# Mutating a helical minibinder against a DUF4251 protein

The target is a DUF4251 domain-containing protein from Saccharicrinis aurantiacus; the sequence used may cover just one domain. The site is a surface of β-strands and neighbouring loops, which a 73-residue minibinder meets with two helices.

Target sequence: MNKILGLLLVLMVSISTITAQDKLSKKEKRQLEKLEEFEKLQDLISNKKLEFIADRAFPTGYRNVDLTTNPNFLRISNDSAHAEMPYFGRAFSATPGERGGIRFESEMIEKSIEINEKKMKVTLIFEIKDDGKNYRCILDMFGGGSASLSVGSDHLQQISYNGNIEEYTPEEEK

Starting binder: DEEELIEELIEALEGSAEFLIYQIRFIIRRGRRRGESGEEVVEKIIRVARQVLENLLQRMEFEMIEYEEEYPQ

The predicted pose of the binder on its target:
């Protein structure tokens, strides 16, 4: 009698557990999807060959700008960064004859990568010194490939960008 | 929905705070190396803080407009 009752209780608990697993809430499914996207992001970053392409710029003192028809990139390859980003805003100094925009190709100085598991975010922080100019950069990357870039310099007002990251394969290696 | 908008606004705020903190640390460290006065360092920090705040407000405005266009009511 007691053994049969104990077996029934175990079966009831087991059945309840299975039923609860079948009723994942919409919120729980969304959280699982976010975790999977974040894991994919971390795998992508481990290659150390990334390309950020902006779809919108947020200049200081100017209206935000749609960049979907304006070719641009920030490419990270190992410890190097190569950028050709459009700039909108005030320049504190400019060299005559120089192409406008944020343009550099150099090794990253004081690079750091911060992983925030609670926010499912990876942050790349670095400085550039190139052609007598300095840039201070933060690239925030999220699961699903969305990203935000903030750029400060001594010669330009701050600008930020929204866009996406993906794996980058250099053209010369094709 | 409103929860998505609030999340976007919080992300914009957090990203701006990260960038401001990074820039403050950079300004202090470089100012020490260059022998800058405390007044010069503070002046640079205030200038950067104004730019960060202005950029944040524009990003928040963009998120609000996007939300209103998606949920017109």
């Amino acid at each position: 009698m007691n053994k049969i009752l104990g077996l029934l209780l175990v079966l009831m608990v087991s059945i309840s557990t299975i039923t609860a697993q079948d009723k994942l809430s919409k919120k729980e499914k969304r959280q699982l999807e976010k975790l999977e996207e974040f894991e994919k992001l971390q795998d992508l970053i481990s290659n150390k060959k990334l390309e950020f392409i902006a779809d919108r710029a947020f200049p200081t003192g100017y209206r935000n700008v749609d960049l979907t028809t304006n070719p641009n990139f920030l490419r990270i390859s190992n410890d190097s960064a190569h950028a050709e980003m459009p700039y909108f805003g005030r320049a504190f100094s400019a060299t005559p004859g120089e192409r406008g925009g944020i343009r550099f190709e150099s090794e990253m100085i004081e690079k750091s990568i911060e992983i925030n598991e609670k926010k499912m975010k990876v942050t790349l922080i670095f400085e550039i010194k190139d052609d007598g100019k300095n840039y201070r950069c933060i690239l925030d990357m999220f699961g699903g490939g969305s990203a935000s870039l903030s750029v400060g310099s001594d010669h330009l007002q701050q600008i930020s960008y929204n866009g996406n990251i993906e794996e980058y394969t250099p053209e010369e290696e094709k | 929905d409103e929860e998505e908008l609030i999340e976007e606004l919080i992300e914009a705020l957090e990203g701006s705070a990260e960038f401001l903190i990074y820039q403050i640390r950079f300004i202090i460290r470089r100012g020490r190396r260059r022998g800058e006065s405390g007044e010069e360092v503070v002046e640079k920090i205030i200038r950067v803080a104004r730019q960060v705040l202005e950029n944040l407000l524009q990003r928040m405005e963009f998120e609000m407009i996007e939300y209103e266009e998606e949920y017109p009511q």

Binder helix 1 lies across target Ile125, Arg136, Ile138 and Ser150, while helix 2 runs past target Phe58, Gln158 and Ser160. All structures and effects on binding here are computed predictions, not measurements. Each mutant is made from, and compared with, the baseline: the best binder so far.

## Mutant 1: G15K, F19E, R59Y

With G15K, F19E and R59Y, the modelled interaction gets weaker. Binder Phe19 had rested against target Ile138, Ser150, Val151 and Gln158, and binder Arg59 had hydrogen-bonded to target Ser148, Ser160 and Asn162. The binder now sits differently, and none of the new residues holds a steady contact. A charge in place of the ring may be costly, but the mutations cannot be separated.

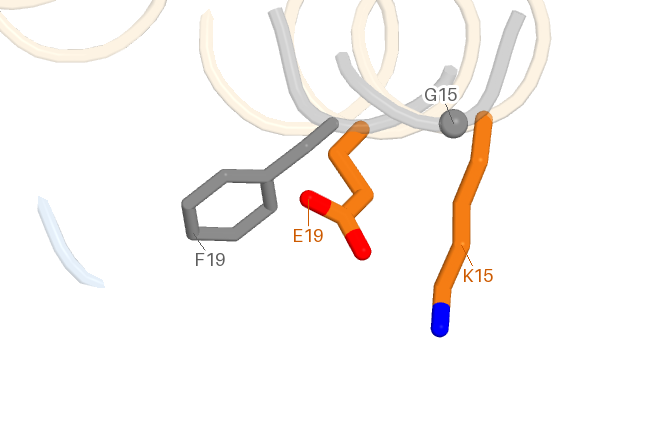
F19E and G15K, with the old binder overlaid on the new pose, old side chains gray and new ones orange; target residues, blue in close-ups, are too distant to appear. Here and below, any dashes link polar atoms that lie close in one sampled model; the text counts only contacts that most of the models share.

## Mutant 2: F26E

F26E makes the modelled interaction much weaker. The binder's helix 1 ring lay against target Glu127 and Arg136. Glutamate still touches Arg136 but brings its negative charge near Glu127, so repulsion probably compounds the loss of the ring.

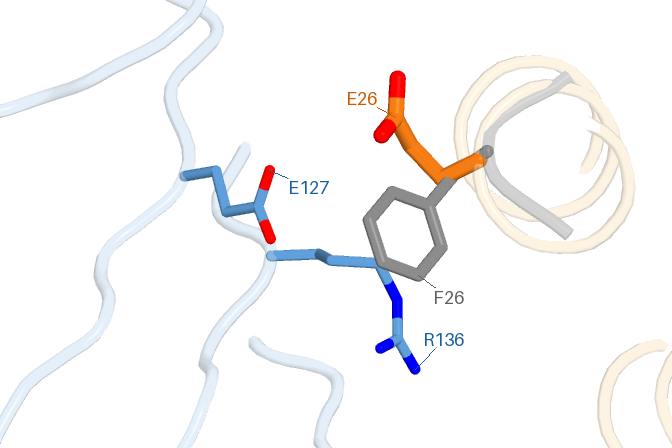
F26E with target Glu127 and Arg136.

## Mutant 3: E11N, Q51D, E63K

Combining E11N, Q51D and E63K gives a stronger modelled interaction. On helix 1, binder Asn11 settles against target Phe142, which glutamate only grazed. On helix 2, binder Asp51 gives up glutamine's contacts with target Gln158, touching target Thr60 and hydrogen-bonding to target Gln157. Binder residue 63 has no steady contact either way, and binder Arg59 loses its bonds to target Ser160 and Asn162. No single mutation can be credited; all three enter the baseline.

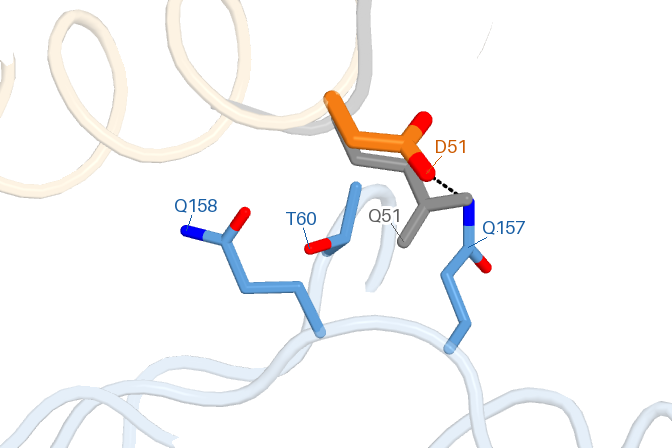
Q51D with target Thr60, Gln157 and Gln158, the old binder overlaid on the new pose.

## Mutant 4: R30K, N55L, Q58L

The modelled interaction weakens sharply with R30K, N55L and Q58L. Binder Arg30 had a salt bridge to target Asp154, while binder Asn55 and Gln58 hydrogen-bonded to the target backbone at Phe58, Pro59, Gly61 and Tyr62. Leucine side chains cannot make such bonds, which may explain the changed pose. Binder Leu55 ends up against target Phe142 and Ser148, and binder Lys30 finds no steady partner.

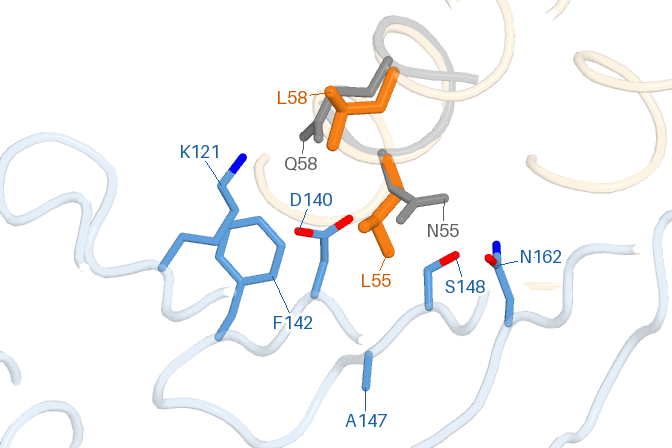
N55L and Q58L with target Lys121, Asp140, Phe142 and Ser148, the old binder overlaid on the new pose.

## Mutant 5: R59Y

R59Y alone leaves the modelled interaction far weaker. Binder Arg59 leaned on target Phe58 from helix 2; with tyrosine, the binder cannot be placed reliably, so new contacts are unknown. A rigid ring may fit poorly where a flexible, positive chain lay.

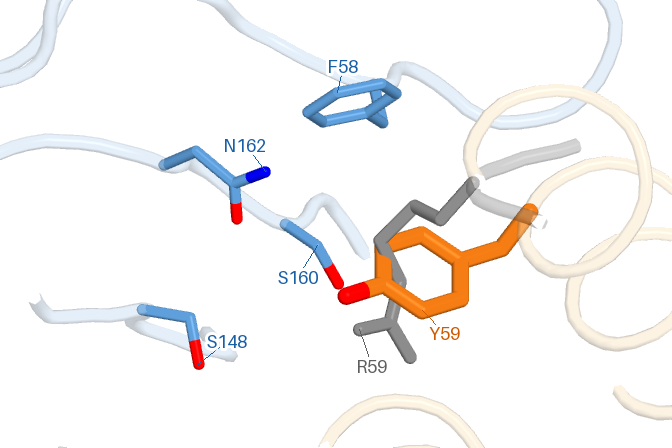
R59Y with target Phe58, Ser148, Ser160 and Asn162.

## Mutant 6: F19Q

After F19Q, the modelled interaction is much weaker. Binder Gln19 hydrogen-bonds to target Ser150 but loses the ring's contacts with target Ile138, Val151 and Gln158. The pose shifts, and binder Asn11 leaves target Phe142. The large nonpolar ring seems to seat helix 1 in a way that a polar bond cannot.

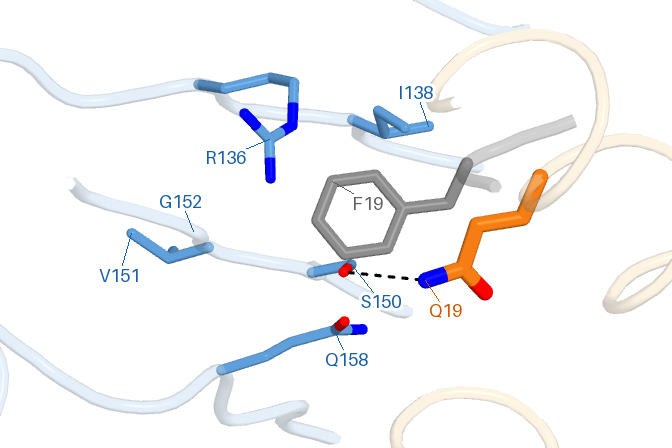
F19Q with target Ile138, Ser150, Val151 and Gln158.

## Mutant 7: G15S, F26L, F62L

Together, G15S, F26L and F62L greatly weaken the modelled interaction. Binder Ser15 adds a hydrogen bond to target Asp140. However, binder Leu26 loses target Glu127, and binder Leu62, on helix 2, keeps target Phe58 but loses target Arg56 and Asn64. The lost aromatic surface is a plausible cause, though no mutation is isolated.

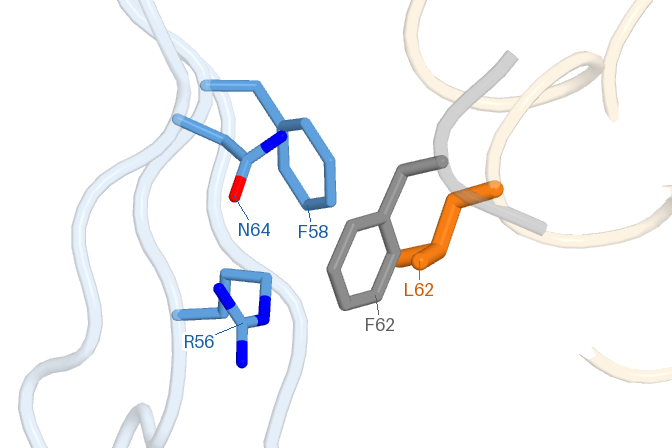
F62L with target Arg56, Phe58 and Asn64.

## Mutant 8: F26I, V41L, A49L

For F26I, V41L and A49L, the modelled interaction comes out weaker. Binder Ile26 touches target Arg136 but no longer Glu127. Binder positions 41 and 49, on helix 2, have no steady target contact before or after. Losing the ring again looks responsible, although the leucines could act indirectly.

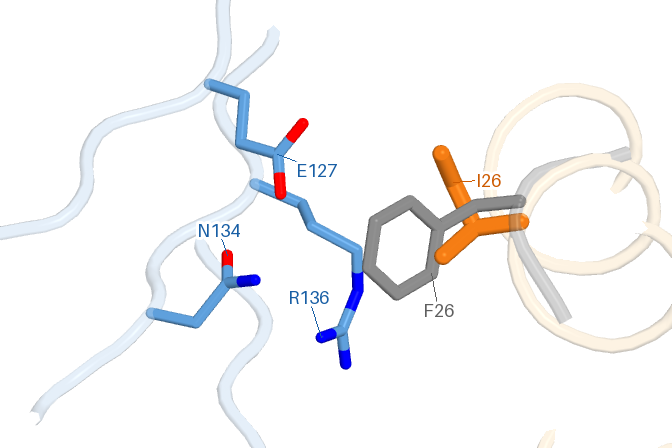
F26I with target Glu127, Asn134 and Arg136.

## Mutant 9: G15H

G15H strengthens the modelled interaction. Glycine, on binder helix 1, only brushed target Ile138 and Asp140. Histidine fits against both and against target Ser148, Leu149 and Ser150, hydrogen-bonding to Asp140 and Ser150. Its ring apparently fills a gap while satisfying the polar groups around it. Binder Glu14 also gains a salt bridge to target Lys121. His15 joins the baseline.

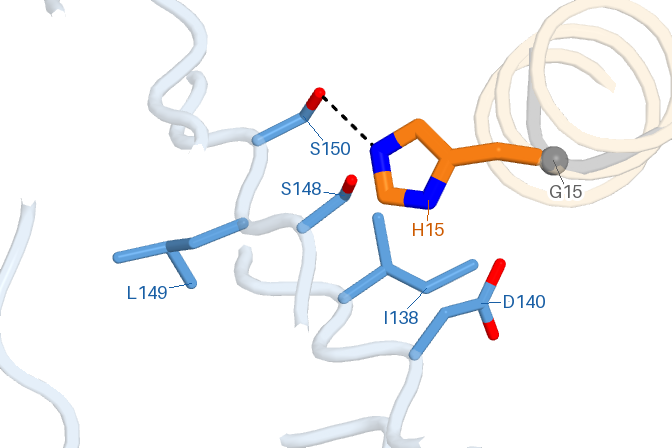
G15H with target Ile138, Asp140, Ser148, Leu149 and Ser150.

## Mutant 10: F62W

F62W leaves the modelled interaction essentially unchanged. Binder Trp62 meets the same target residues as phenylalanine: Arg56, Phe58 and Asn64. Either ring appears broad enough to span them, and the baseline keeps Phe62.

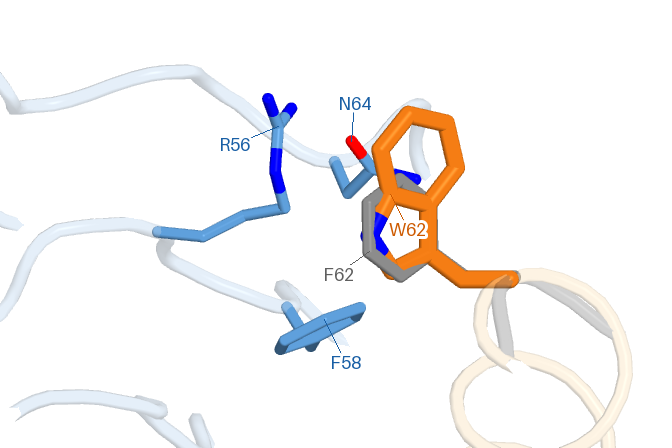
F62W with target Arg56, Phe58 and Asn64.

## Mutant 11: R30Q, R59K, F62L

A weaker modelled interaction follows R30Q, R59K and F62L. Binder Gln30 trades the salt bridge with target Asp154 for a hydrogen bond. Binder Lys59 stays against target Phe58 and bonds to target Ser160, while binder Leu62 again misses target Arg56 and Asn64. The lost ring and salt bridge may both contribute.

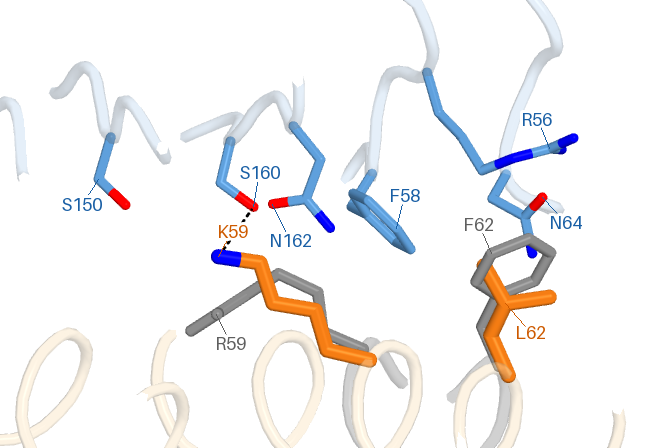
F62L and R59K with target Arg56, Phe58, Asn64 and Ser160.

## Mutant 12: E18N, F19M, R59E

Under E18N, F19M and R59E, the modelled interaction becomes far weaker. The binder adopts another pose: its Asn18 leaves target Ile125 and Ile138 for the Thr95–Glu98 region, its Met19 lands near target Pro86–Phe88, and its Glu59 meets target Tyr62 and Arg90. These contacts probably reflect loss of the original seating, with Phe19 and Arg59 both gone.

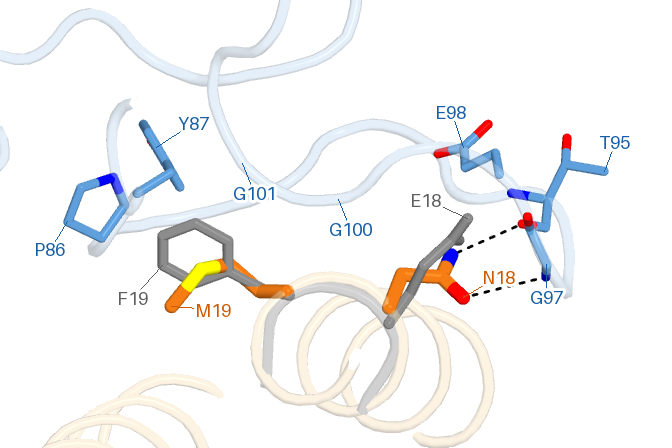
F19M and E18N with target Pro86, Tyr87, Thr95 and Glu98, the old binder overlaid on the new pose.

## Mutant 13: N11Q, Q23N, E54I

N11Q, Q23N and E54I make little difference to the modelled interaction. Binder Gln11 keeps target Phe142 but drops asparagine's hydrogen bond to target Lys119. Binder Asn23 still bonds to target Arg136, and binder Ile54 touches target Thr60 as glutamate did. These positions seem tolerant when their main contacts survive. The baseline stays.

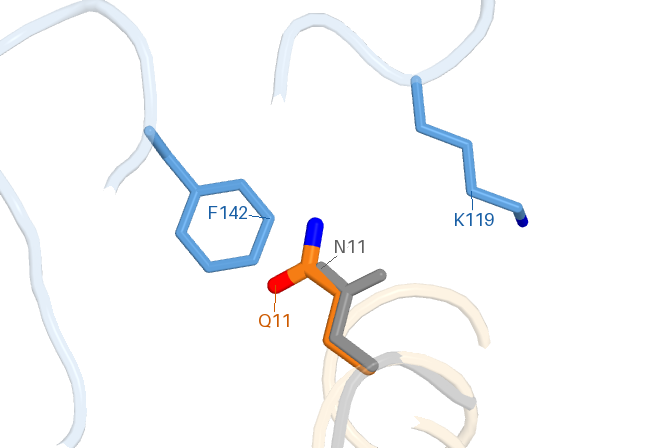
N11Q with target Lys119 and Phe142.

## Mutant 14: F62I

The modelled interaction gets weaker with F62I. Like leucine, binder Ile62 reaches target Phe58 but not Arg56 or Asn64, and binder Glu54 and Asn55 lose contact with target Thr60. This single mutation suggests that the position needs a ring's breadth as well as hydrophobicity.

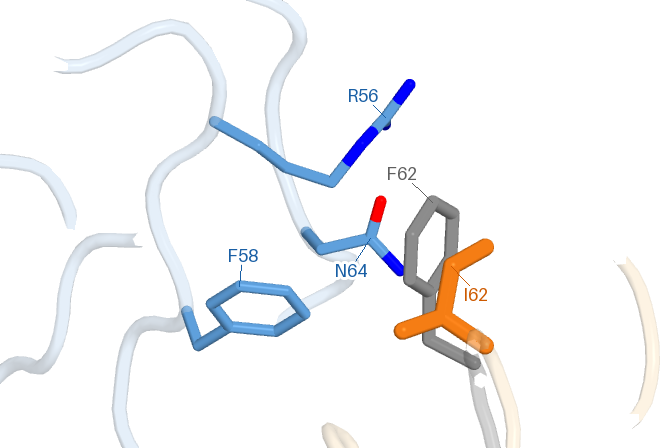
F62I with target Arg56, Phe58 and Asn64.

## Mutant 15: H15S

H15S weakens the modelled interaction. Binder Ser15 retains the hydrogen bond to target Asp140 but loses the bond to Ser150 and the close fit against target Ile138, Ser148 and Leu149. The salt bridge from binder Glu14 to target Lys121 also goes. Serine is probably too small to fill this space.

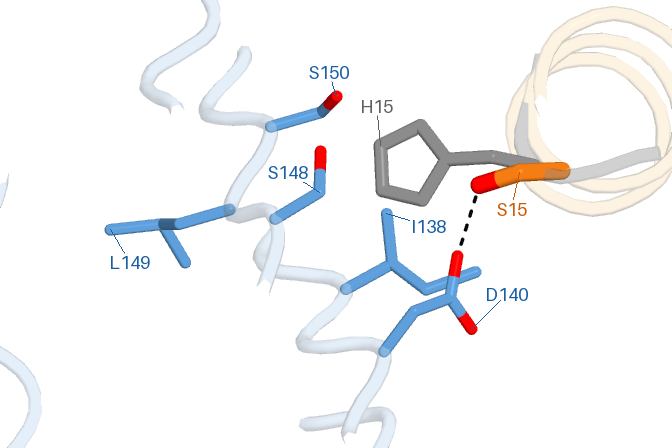
H15S with target Ile138, Asp140, Ser148, Leu149 and Ser150.

## The final baseline

The best design is mutant 9, carrying E11N, G15H, Q51D and E63K. Its modelled interaction is much stronger than the starting binder's, and its interface is predicted with confidence.

Final binder: DEEELIEELINALEHSAEFLIYQIRFIIRRGRRRGESGEEVVEKIIRVARDVLENLLQRMEFKMIEYEEEYPQ

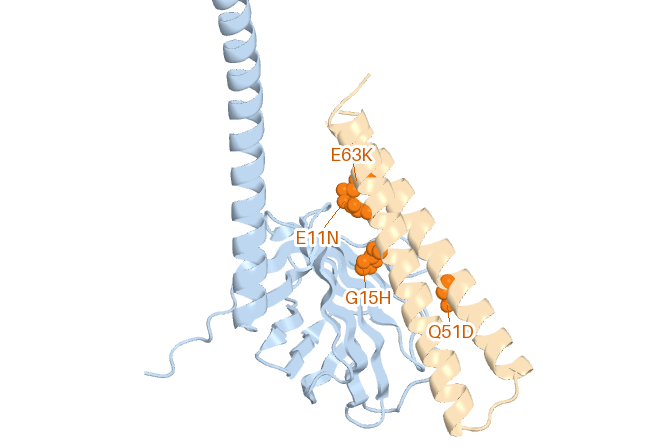
The final complex, with the target pale blue, the binder pale orange and side chains differing from the start as orange spheres.

## What this target wants

On binder helix 1, the predictions favor histidine at 15, filling the space by target Ile138 and bonding to target Asp140 and Ser150. They also favor phenylalanine at 19, over target Ile138 and Val151, and at 26, across target Glu127 and Arg136.

On binder helix 2, they favor an aromatic ring at 62, spanning target Arg56, Phe58 and Asn64, and arginine at 59 beside target Phe58; lysine there is untested alone. Combined mutants more tentatively support polar amides at binder 55 and 58 for the target backbone, binder Arg30 for target Asp154, and the Asn11, Asp51 and Lys63 set.

The predictions disfavor glutamine at binder 19, an acid at 26, tyrosine at 59, glycine or serine at 15, and aliphatic replacements for the interface rings.